Biochemist: The target is a sterol-binding protein from Alphaproteobacteria: MSLDSIAAKIGERVAGAGFDKSVKFDLGEAGVIVIDGATVSTNNADADCTISMSKDDFESLVSGELDPTAAFMQGKMKVDGDMSAAMALSQVL

The starting nanobody, numbered sequentially, is: QVQLQESGGGLVQAGGSLRLSCAASGRTYDIQVMGWFRQAPGKEREFVATVSFSSGRTVYADFVKGRFTLSRDNAKNMVYLQMNSLKPEDTAVYYCGALVPLRGGRYSYFTVYWGQGTQVTVSS

Here is the predicted structure of the unmutated complex.
């Protein structure tokens, strides 16, 4: 899946949720996805929380195949910054 | 701090069963999730099963497919993993993990506590 397609799917899920923090997914060489309120972009920007993980694991996360709690406990996600932003996002996805 | 103690591992023939237990002690009031992970020699630690303490929801890895059952003691910070129809591929050290939010800090973040592990060996 392209990053643009994934960003569009995330945009649908965050629309109308009232999310007022920002989260960046850092997928290494595959790029970034930045979620800021209801806006989702593939352009790199600062965020309240940065989650680092592989693109493959990220795709599994978004599809529902990978549980966010399990991924964090396994070390598949590195979370830096405001963890409350990551928790709020996990409830919307 | 939280301490985790696994028990119930051992040697079993293929097709057999084992029941793993994990007891949490210490500052256990804030545990949000407990579960089981495993690591075979030369492989990365992989998810087996977790249960949320707030909702009671369990999640299993795809390879489990009804062979293992995670349960908890509602009044205690204990979880069990009933492992049936064991295969040689299930041979690993099984670790109990607990996900705990950090209290009292300016940031909300989670800490994972691990037990020392219990060896499960399934012979053919």
């Amino acid at each position: 899946m392209s990053l643009d397609s994934i960003a569009a799917k995330i945009g649908e899920r965050v629309a109308g949720a009232g999310f007022d923090k920002s989260v960046k997914f850092d997928l290494g060489e595959a790029g970034v996805i930045v979620i800021d309120g209801a806006t989702v972009s593939t352009n790199n920007a600062d965020a309240d929380c940065t989650i680092s993980m592989s693109k493959d694991d990220f795709e599994s996360l978004v599809s529902g195949e990978l549980d966010p709690t399990a991924a964090f406990m396994q070390g598949k996600m590195k979370v830096d910054g405001d963890m409350s932003a990551a928790m709020a996002l996990s409830q919307v996805l | 701090q939280v301490q985790l103690q696994e028990s119930g591992g051992g040697l079993v023939q293929a097709g057999g069963s084992l029941r793993l237990s994990c007891a949490a002690s210490g500052r256990t009031y804030d545990i949000q999730v407990m579960g089981w992970f495993r690591q075979a020699p030369g492989k990365e630690r992989e998810f087996v099963a977790t249960v949320s303490f707030s909702s009671g929801r369990t999640v299993y890895a795809d390879f489990v497919k009804g062979r293992f059952t995670l349960s908890r003691d509602n009044a205690k910070n204990m979880v069990y993993l009933q492992m049936n129809s064991l295969k040689p591929e299930d041979t690993a050290v099984y670790y109990c993990g607990a996900l705990v939010p950090l209290r009292g800090g300016r940031y909300s973040y989670f800490t994972v506590y691990w037990g020392q592990g219990t060896q499960v060996t399934v012979s053919s």

Structural biologist: Every structure and outcome here is computed, and none is confirmed by experiment.

Biochemist: What do V59I in CDR2 and F110Y in CDR3 do?

Structural biologist: Predicted binding is essentially unchanged, so the start remains the working design. Neither version docks convincingly, leaving no contacts to compare.

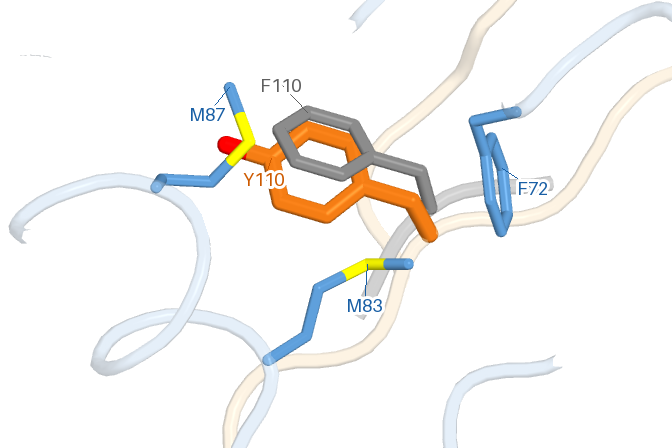
F110Y beside target Phe72, Met83 and Met87, with the old side chain gray, the new orange and target residues blue. Dashes in these pictures mark polar contacts in a single prediction; the text follows the consensus of the predictions, so the two can differ.

Biochemist: And Y109F with F110E, both in CDR3?

Structural biologist: That variant is predicted to bind worse and is dropped. It removes a hydroxyl and trades a ring for a charge, but with no reliable pose, the cause is unclear.

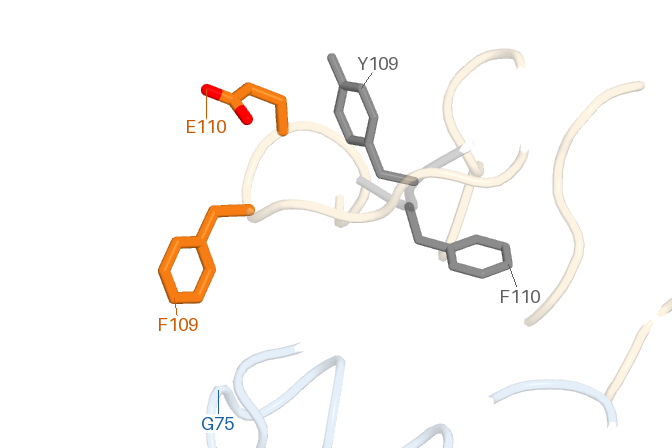
Y109F and F110E near target Gly75, with the old binder overlaid on the new pose.

Biochemist: What about S52Y in CDR2 and A98V in CDR3?

Structural biologist: Predicted binding is stronger, and this becomes the working design. A credible pose emerges, with the binder's Tyr52 hydrogen-bonding to target Asp67 and Thr69 and resting against the latter. Its Val98 grazes target Met73. Tyrosine's longer reach may help, though the edits come together.

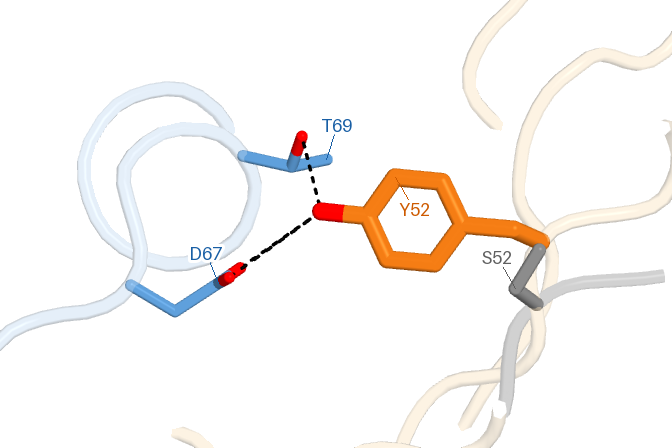
S52Y with target Asp67 and Thr69.

Biochemist: How does Y52S fare with S108Y in CDR3?

Structural biologist: It is predicted to bind worse, so we keep Tyr52 and Ser108. The pose becomes uncertain. Either edit could be responsible: one removes the tyrosine's reach, and the other enlarges a residue whose backbone hydrogen-bonds to that of target Met83.

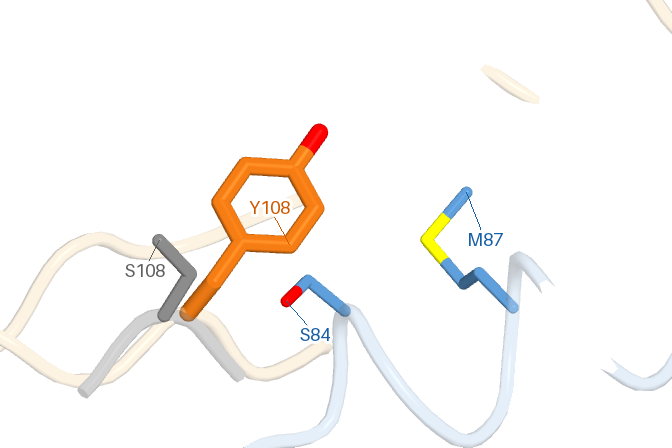
S108Y with target Ser84 and Met87.

Biochemist: Next are F53W in CDR2 and V112T in CDR3.

Structural biologist: Predicted binding is much stronger, and both enter the working design. Binder Val112 lay against Phe72 and Met73 in a target helix. Threonine, similar in shape but with a hydroxyl, keeps the Met73 contact and hydrogen-bonds to its backbone. Position 53 makes no consistent contact with either ring, so Thr112 is the likelier contributor, though it isn't isolated.

Elsewhere, binder Val33 now meets Met73, Phe47 meets Asp67, and Thr50 hydrogen-bonds to Thr69. Tyr52 gives up its bonds to Asp67 and Thr69.

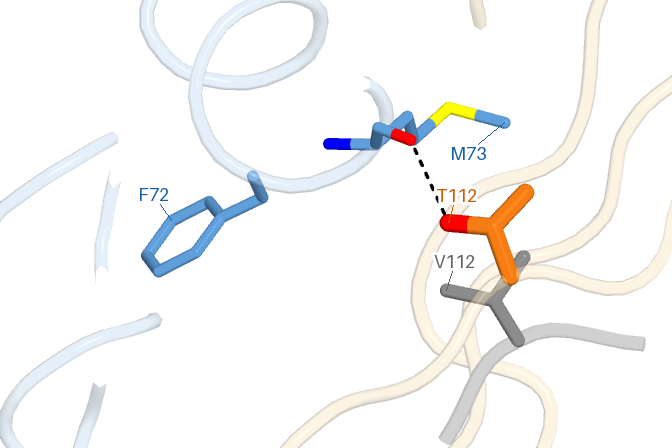
V112T with target Phe72 and Met73.

Biochemist: What follows from R57S in CDR2 plus F110R?

Structural biologist: Much weaker predicted binding, and neither is kept. The model no longer places the binder reliably. Its Arg57 only brushes target Ser90 and Gln91, but its Phe110 nestles against Phe72, Val79, Met83 and Met87. A charge probably suits that greasy patch poorly.

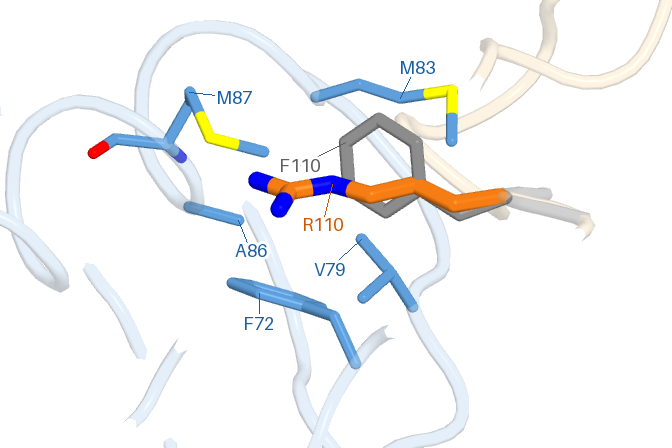
F110R, overlaid on the earlier pose, with target Phe72, Val79, Met83, Ala86 and Met87.

Biochemist: Suppose the round pairs Y52L with F110W?

Structural biologist: It is predicted to bind far worse and is set aside. No dependable pose remains. The working design's Tyr52 lies against target Thr69, Met87 and Gln91 and hydrogen-bonds to Ser90, a bond leucine's side chain cannot make. Tryptophan may also be too large for Phe110's place.

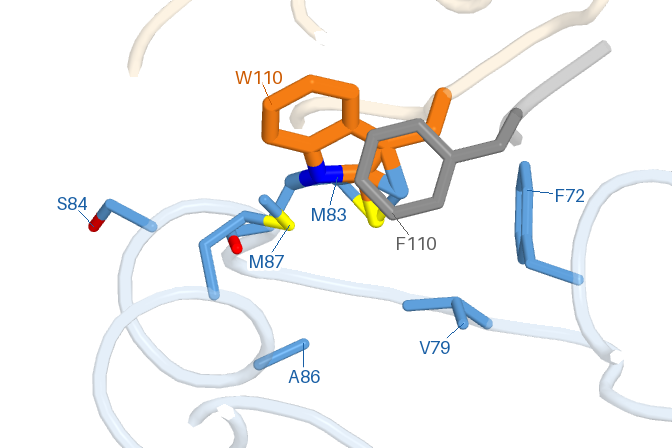
F110W with target Phe72, Val79, Met83, Ser84, Ala86 and Met87.

Biochemist: And P101E with S108Y, both in CDR3?

Structural biologist: Predicted binding is far weaker, so both are discarded. Binder Pro101 and Ser108 each lean on target Met83, whereas the glutamate finds no lasting partner and the tyrosine only skims it. The binder shifts, regaining Tyr52's bonds to Asp67 and Thr69 but losing Thr50's hold on Thr69 and Phe47's on Asp67. Losing proline's rigidity might unsettle the loop.

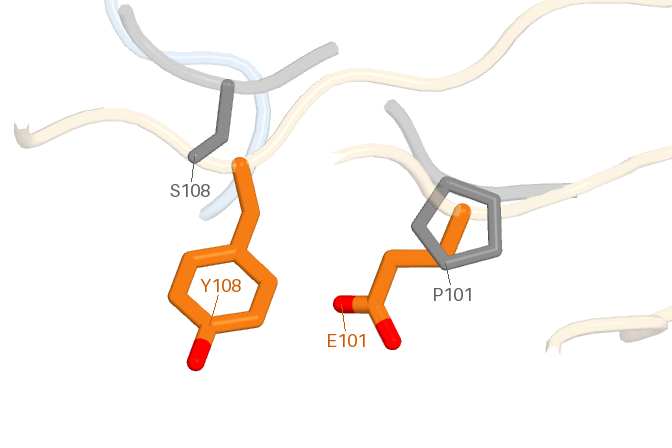
S108Y and P101E, with the old binder overlaid on the new pose and no target residue near enough to draw.

Biochemist: What happens with V59Y and, in CDR3, G97H?

Structural biologist: The pair is predicted to bind much worse and is not retained. Binder Val59 sits against Asp67 in a target loop, and Gly97 just reaches Met73. Larger side chains may not fit, but the variant's pose is too uncertain to tell.

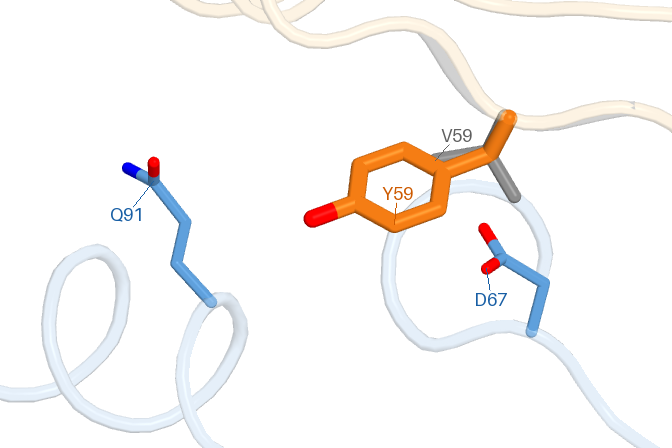
V59Y, overlaid on the earlier pose, with target Asp67 and Gln91.

Biochemist: How about L99F and T112S in CDR3?

Structural biologist: Predicted binding is much weaker, and the working design stands. There is no trustworthy docking. Binder Leu99 fits against target Phe72 and Met73, where a rigid ring may be awkward. Serine keeps Thr112's hydroxyl but lacks the methyl that may help it pack on Met73.

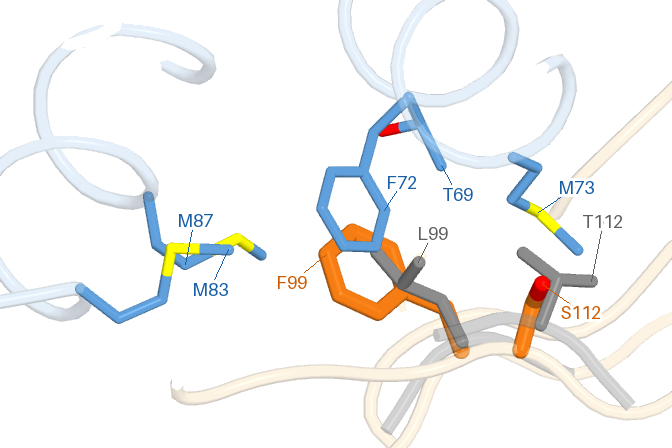
L99F and T112S with target Thr69, Phe72, Met73, Met83 and Met87.

Biochemist: Then V33T in CDR1 with T112W?

Structural biologist: This is predicted to bind far worse, and we drop it. The pose is again unresolved. Threonine adds polarity where binder Val33 touches target Thr69 and Met73, while tryptophan replaces Thr112's hydroxyl with bulk. Either could disturb the fit around Met73.

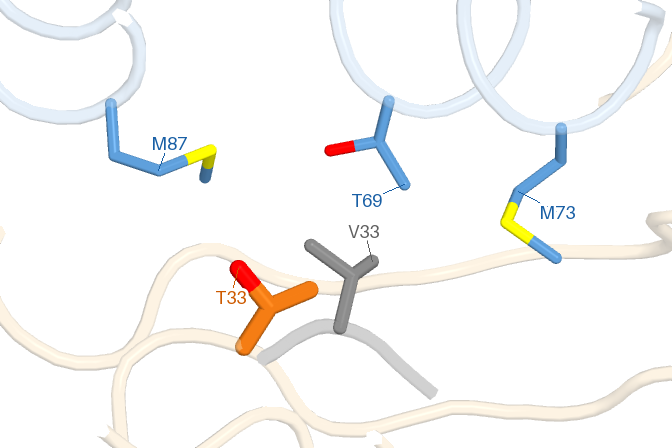
V33T with target Thr69, Met73 and Met87.

Biochemist: What does V98A with F110Y give?

Structural biologist: Far weaker predicted binding, so Val98 and Phe110 stay. Position 98 grazes target Met73 either way. Tyr110 keeps Met83 and Met87 but loses Phe72 and Val79, suggesting that its hydroxyl is unwelcome in this nonpolar patch. Binder Val33 and Thr50 also lose contacts, though Tyr52 and Tyr109 gain some.

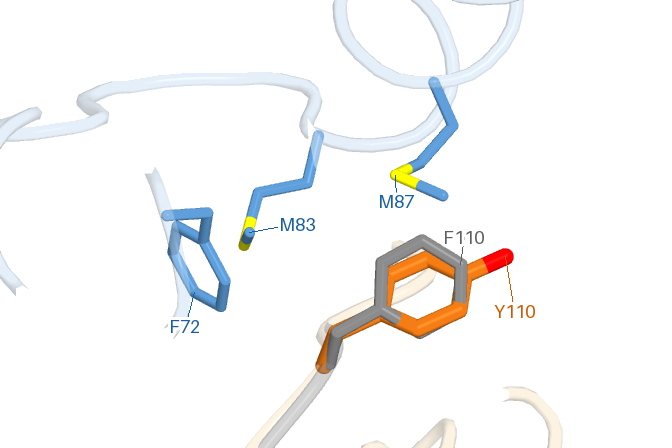
F110Y with target Phe72, Met83 and Met87, the old binder overlaid on the new pose.

Biochemist: And V98L with Y109D?

Structural biologist: The variant is predicted to bind much worse and is left behind. Binder Leu98 brushes target Met73 as valine does. Tyr109 lightly touches target Val79 and Met83, and aspartate only Met83. The pose moves, trading Thr50 and Phe47 contacts for Tyr52 hydrogen bonds. Such slight contacts at the edited sites hardly explain the loss.

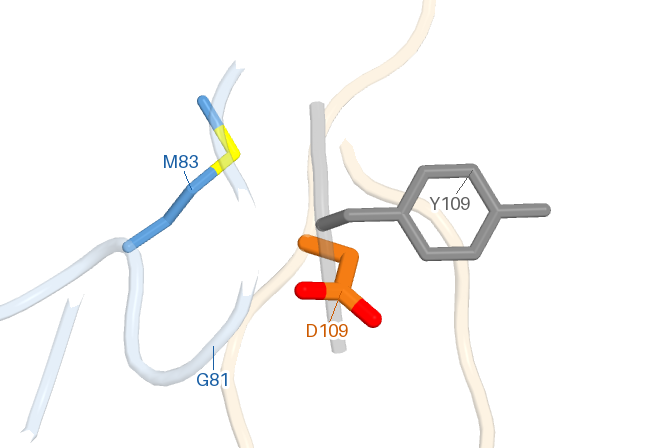
Y109D with target Gly81 and Met83, the old binder overlaid on the new pose.

Biochemist: What about Y52L paired with L99S?

Structural biologist: Predicted binding is far weaker, and neither carries forward. Binder Leu52 keeps tyrosine's packing partners but loses the bond to target Ser90. Ser99 touches Phe72 but no longer Met73. Binder Phe110 also leaves Met87, and Arg45 loses a backbone hydrogen bond to Gln74. Both shorter side chains probably loosen the fit.

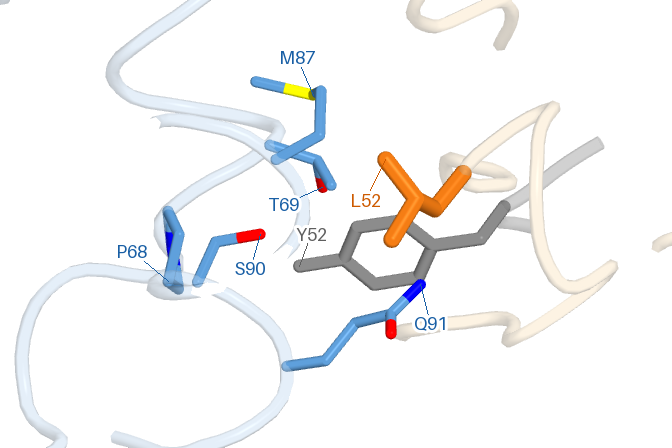
Y52L with target Pro68, Thr69, Met87, Ser90 and Gln91.

Biochemist: How do T50E in CDR2 and Y107K in CDR3 turn out?

Structural biologist: Together they are predicted to bind much worse and are rejected. Binder Lys107 forms a salt bridge with target Asp80, which tyrosine only brushed. But Glu50 loses threonine's hydrogen bond to Thr69 and brings negative charge near Asp67. Val33, Phe47 and Tyr52 also lose packing contacts. Repulsion plausibly outweighs the new bridge.

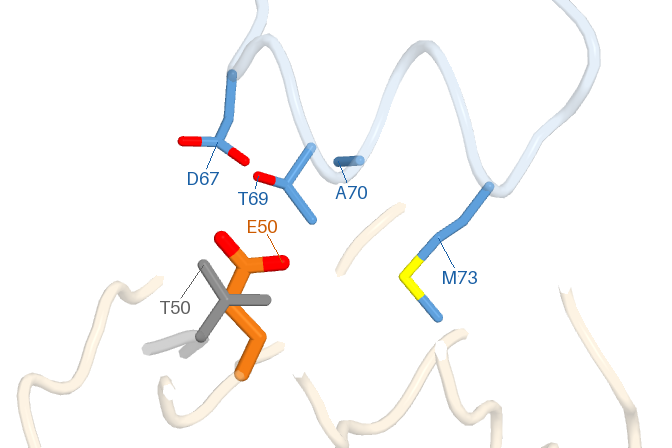
T50E with target Asp67, Thr69, Ala70 and Met73.

Biochemist: And Y52G with S108K?

Structural biologist: Predicted binding is much weaker, so the working design is unchanged. No convincing pose survives. Glycine strips away the side chain that reaches target Ser90, and lysine puts a charge where Ser108 meets nonpolar Met83. Either may matter.

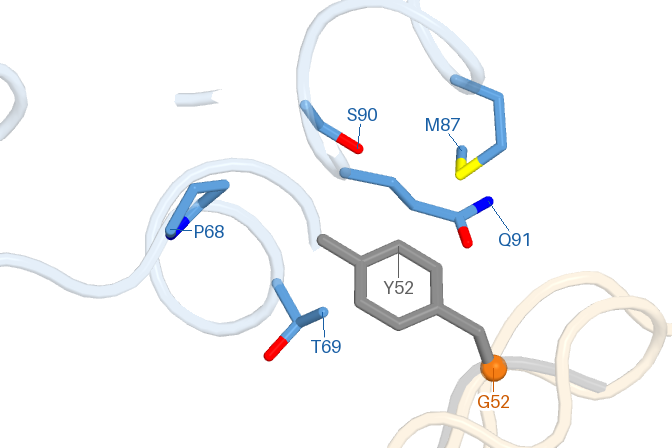
Y52G, overlaid on the earlier pose, with target Pro68, Thr69, Met87, Ser90 and Gln91.

Biochemist: Which design comes out best?

Structural biologist: The one carrying S52Y, F53W, A98V and V112T, confidently docked and predicted to bind far better than the start: QVQLQESGGGLVQAGGSLRLSCAASGRTYDIQVMGWFRQAPGKEREFVATVYWSSGRTVYADFVKGRFTLSRDNAKNMVYLQMNSLKPEDTAVYYCGVLVPLRGGRYSYFTTYWGQGTQVTVSS

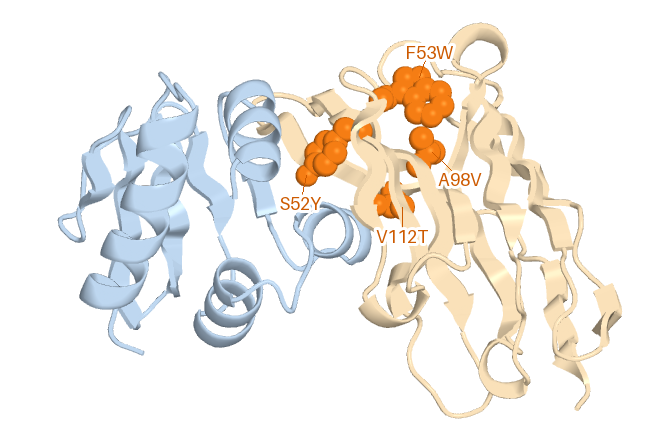
The final complex, with the target pale blue, the binder pale orange and the changed side chains as orange spheres.

Biochemist: So what does this target want?

Structural biologist: The predictions favor close nonpolar packing on its helical Phe72, Met73, Met83 and Met87. The binder supplies Phe110, medium aliphatic side chains at Val33 and Leu99, and compact Pro101 and Ser108, supported by framework Phe37, Phe47 and Trp114.

They also favor well-placed hydroxyls: binder Thr112 to the backbone of target Met73, Thr50 to Thr69, Ser55 to Gln91, and Tyr52, whose ring also packs, to Ser90.

They argue against charge, a hydroxyl or extra bulk at 110, an acid near target Asp67, shortening Tyr52, and resizing 99, 108 or 112. Since every round pairs two edits, these preferences remain inferences.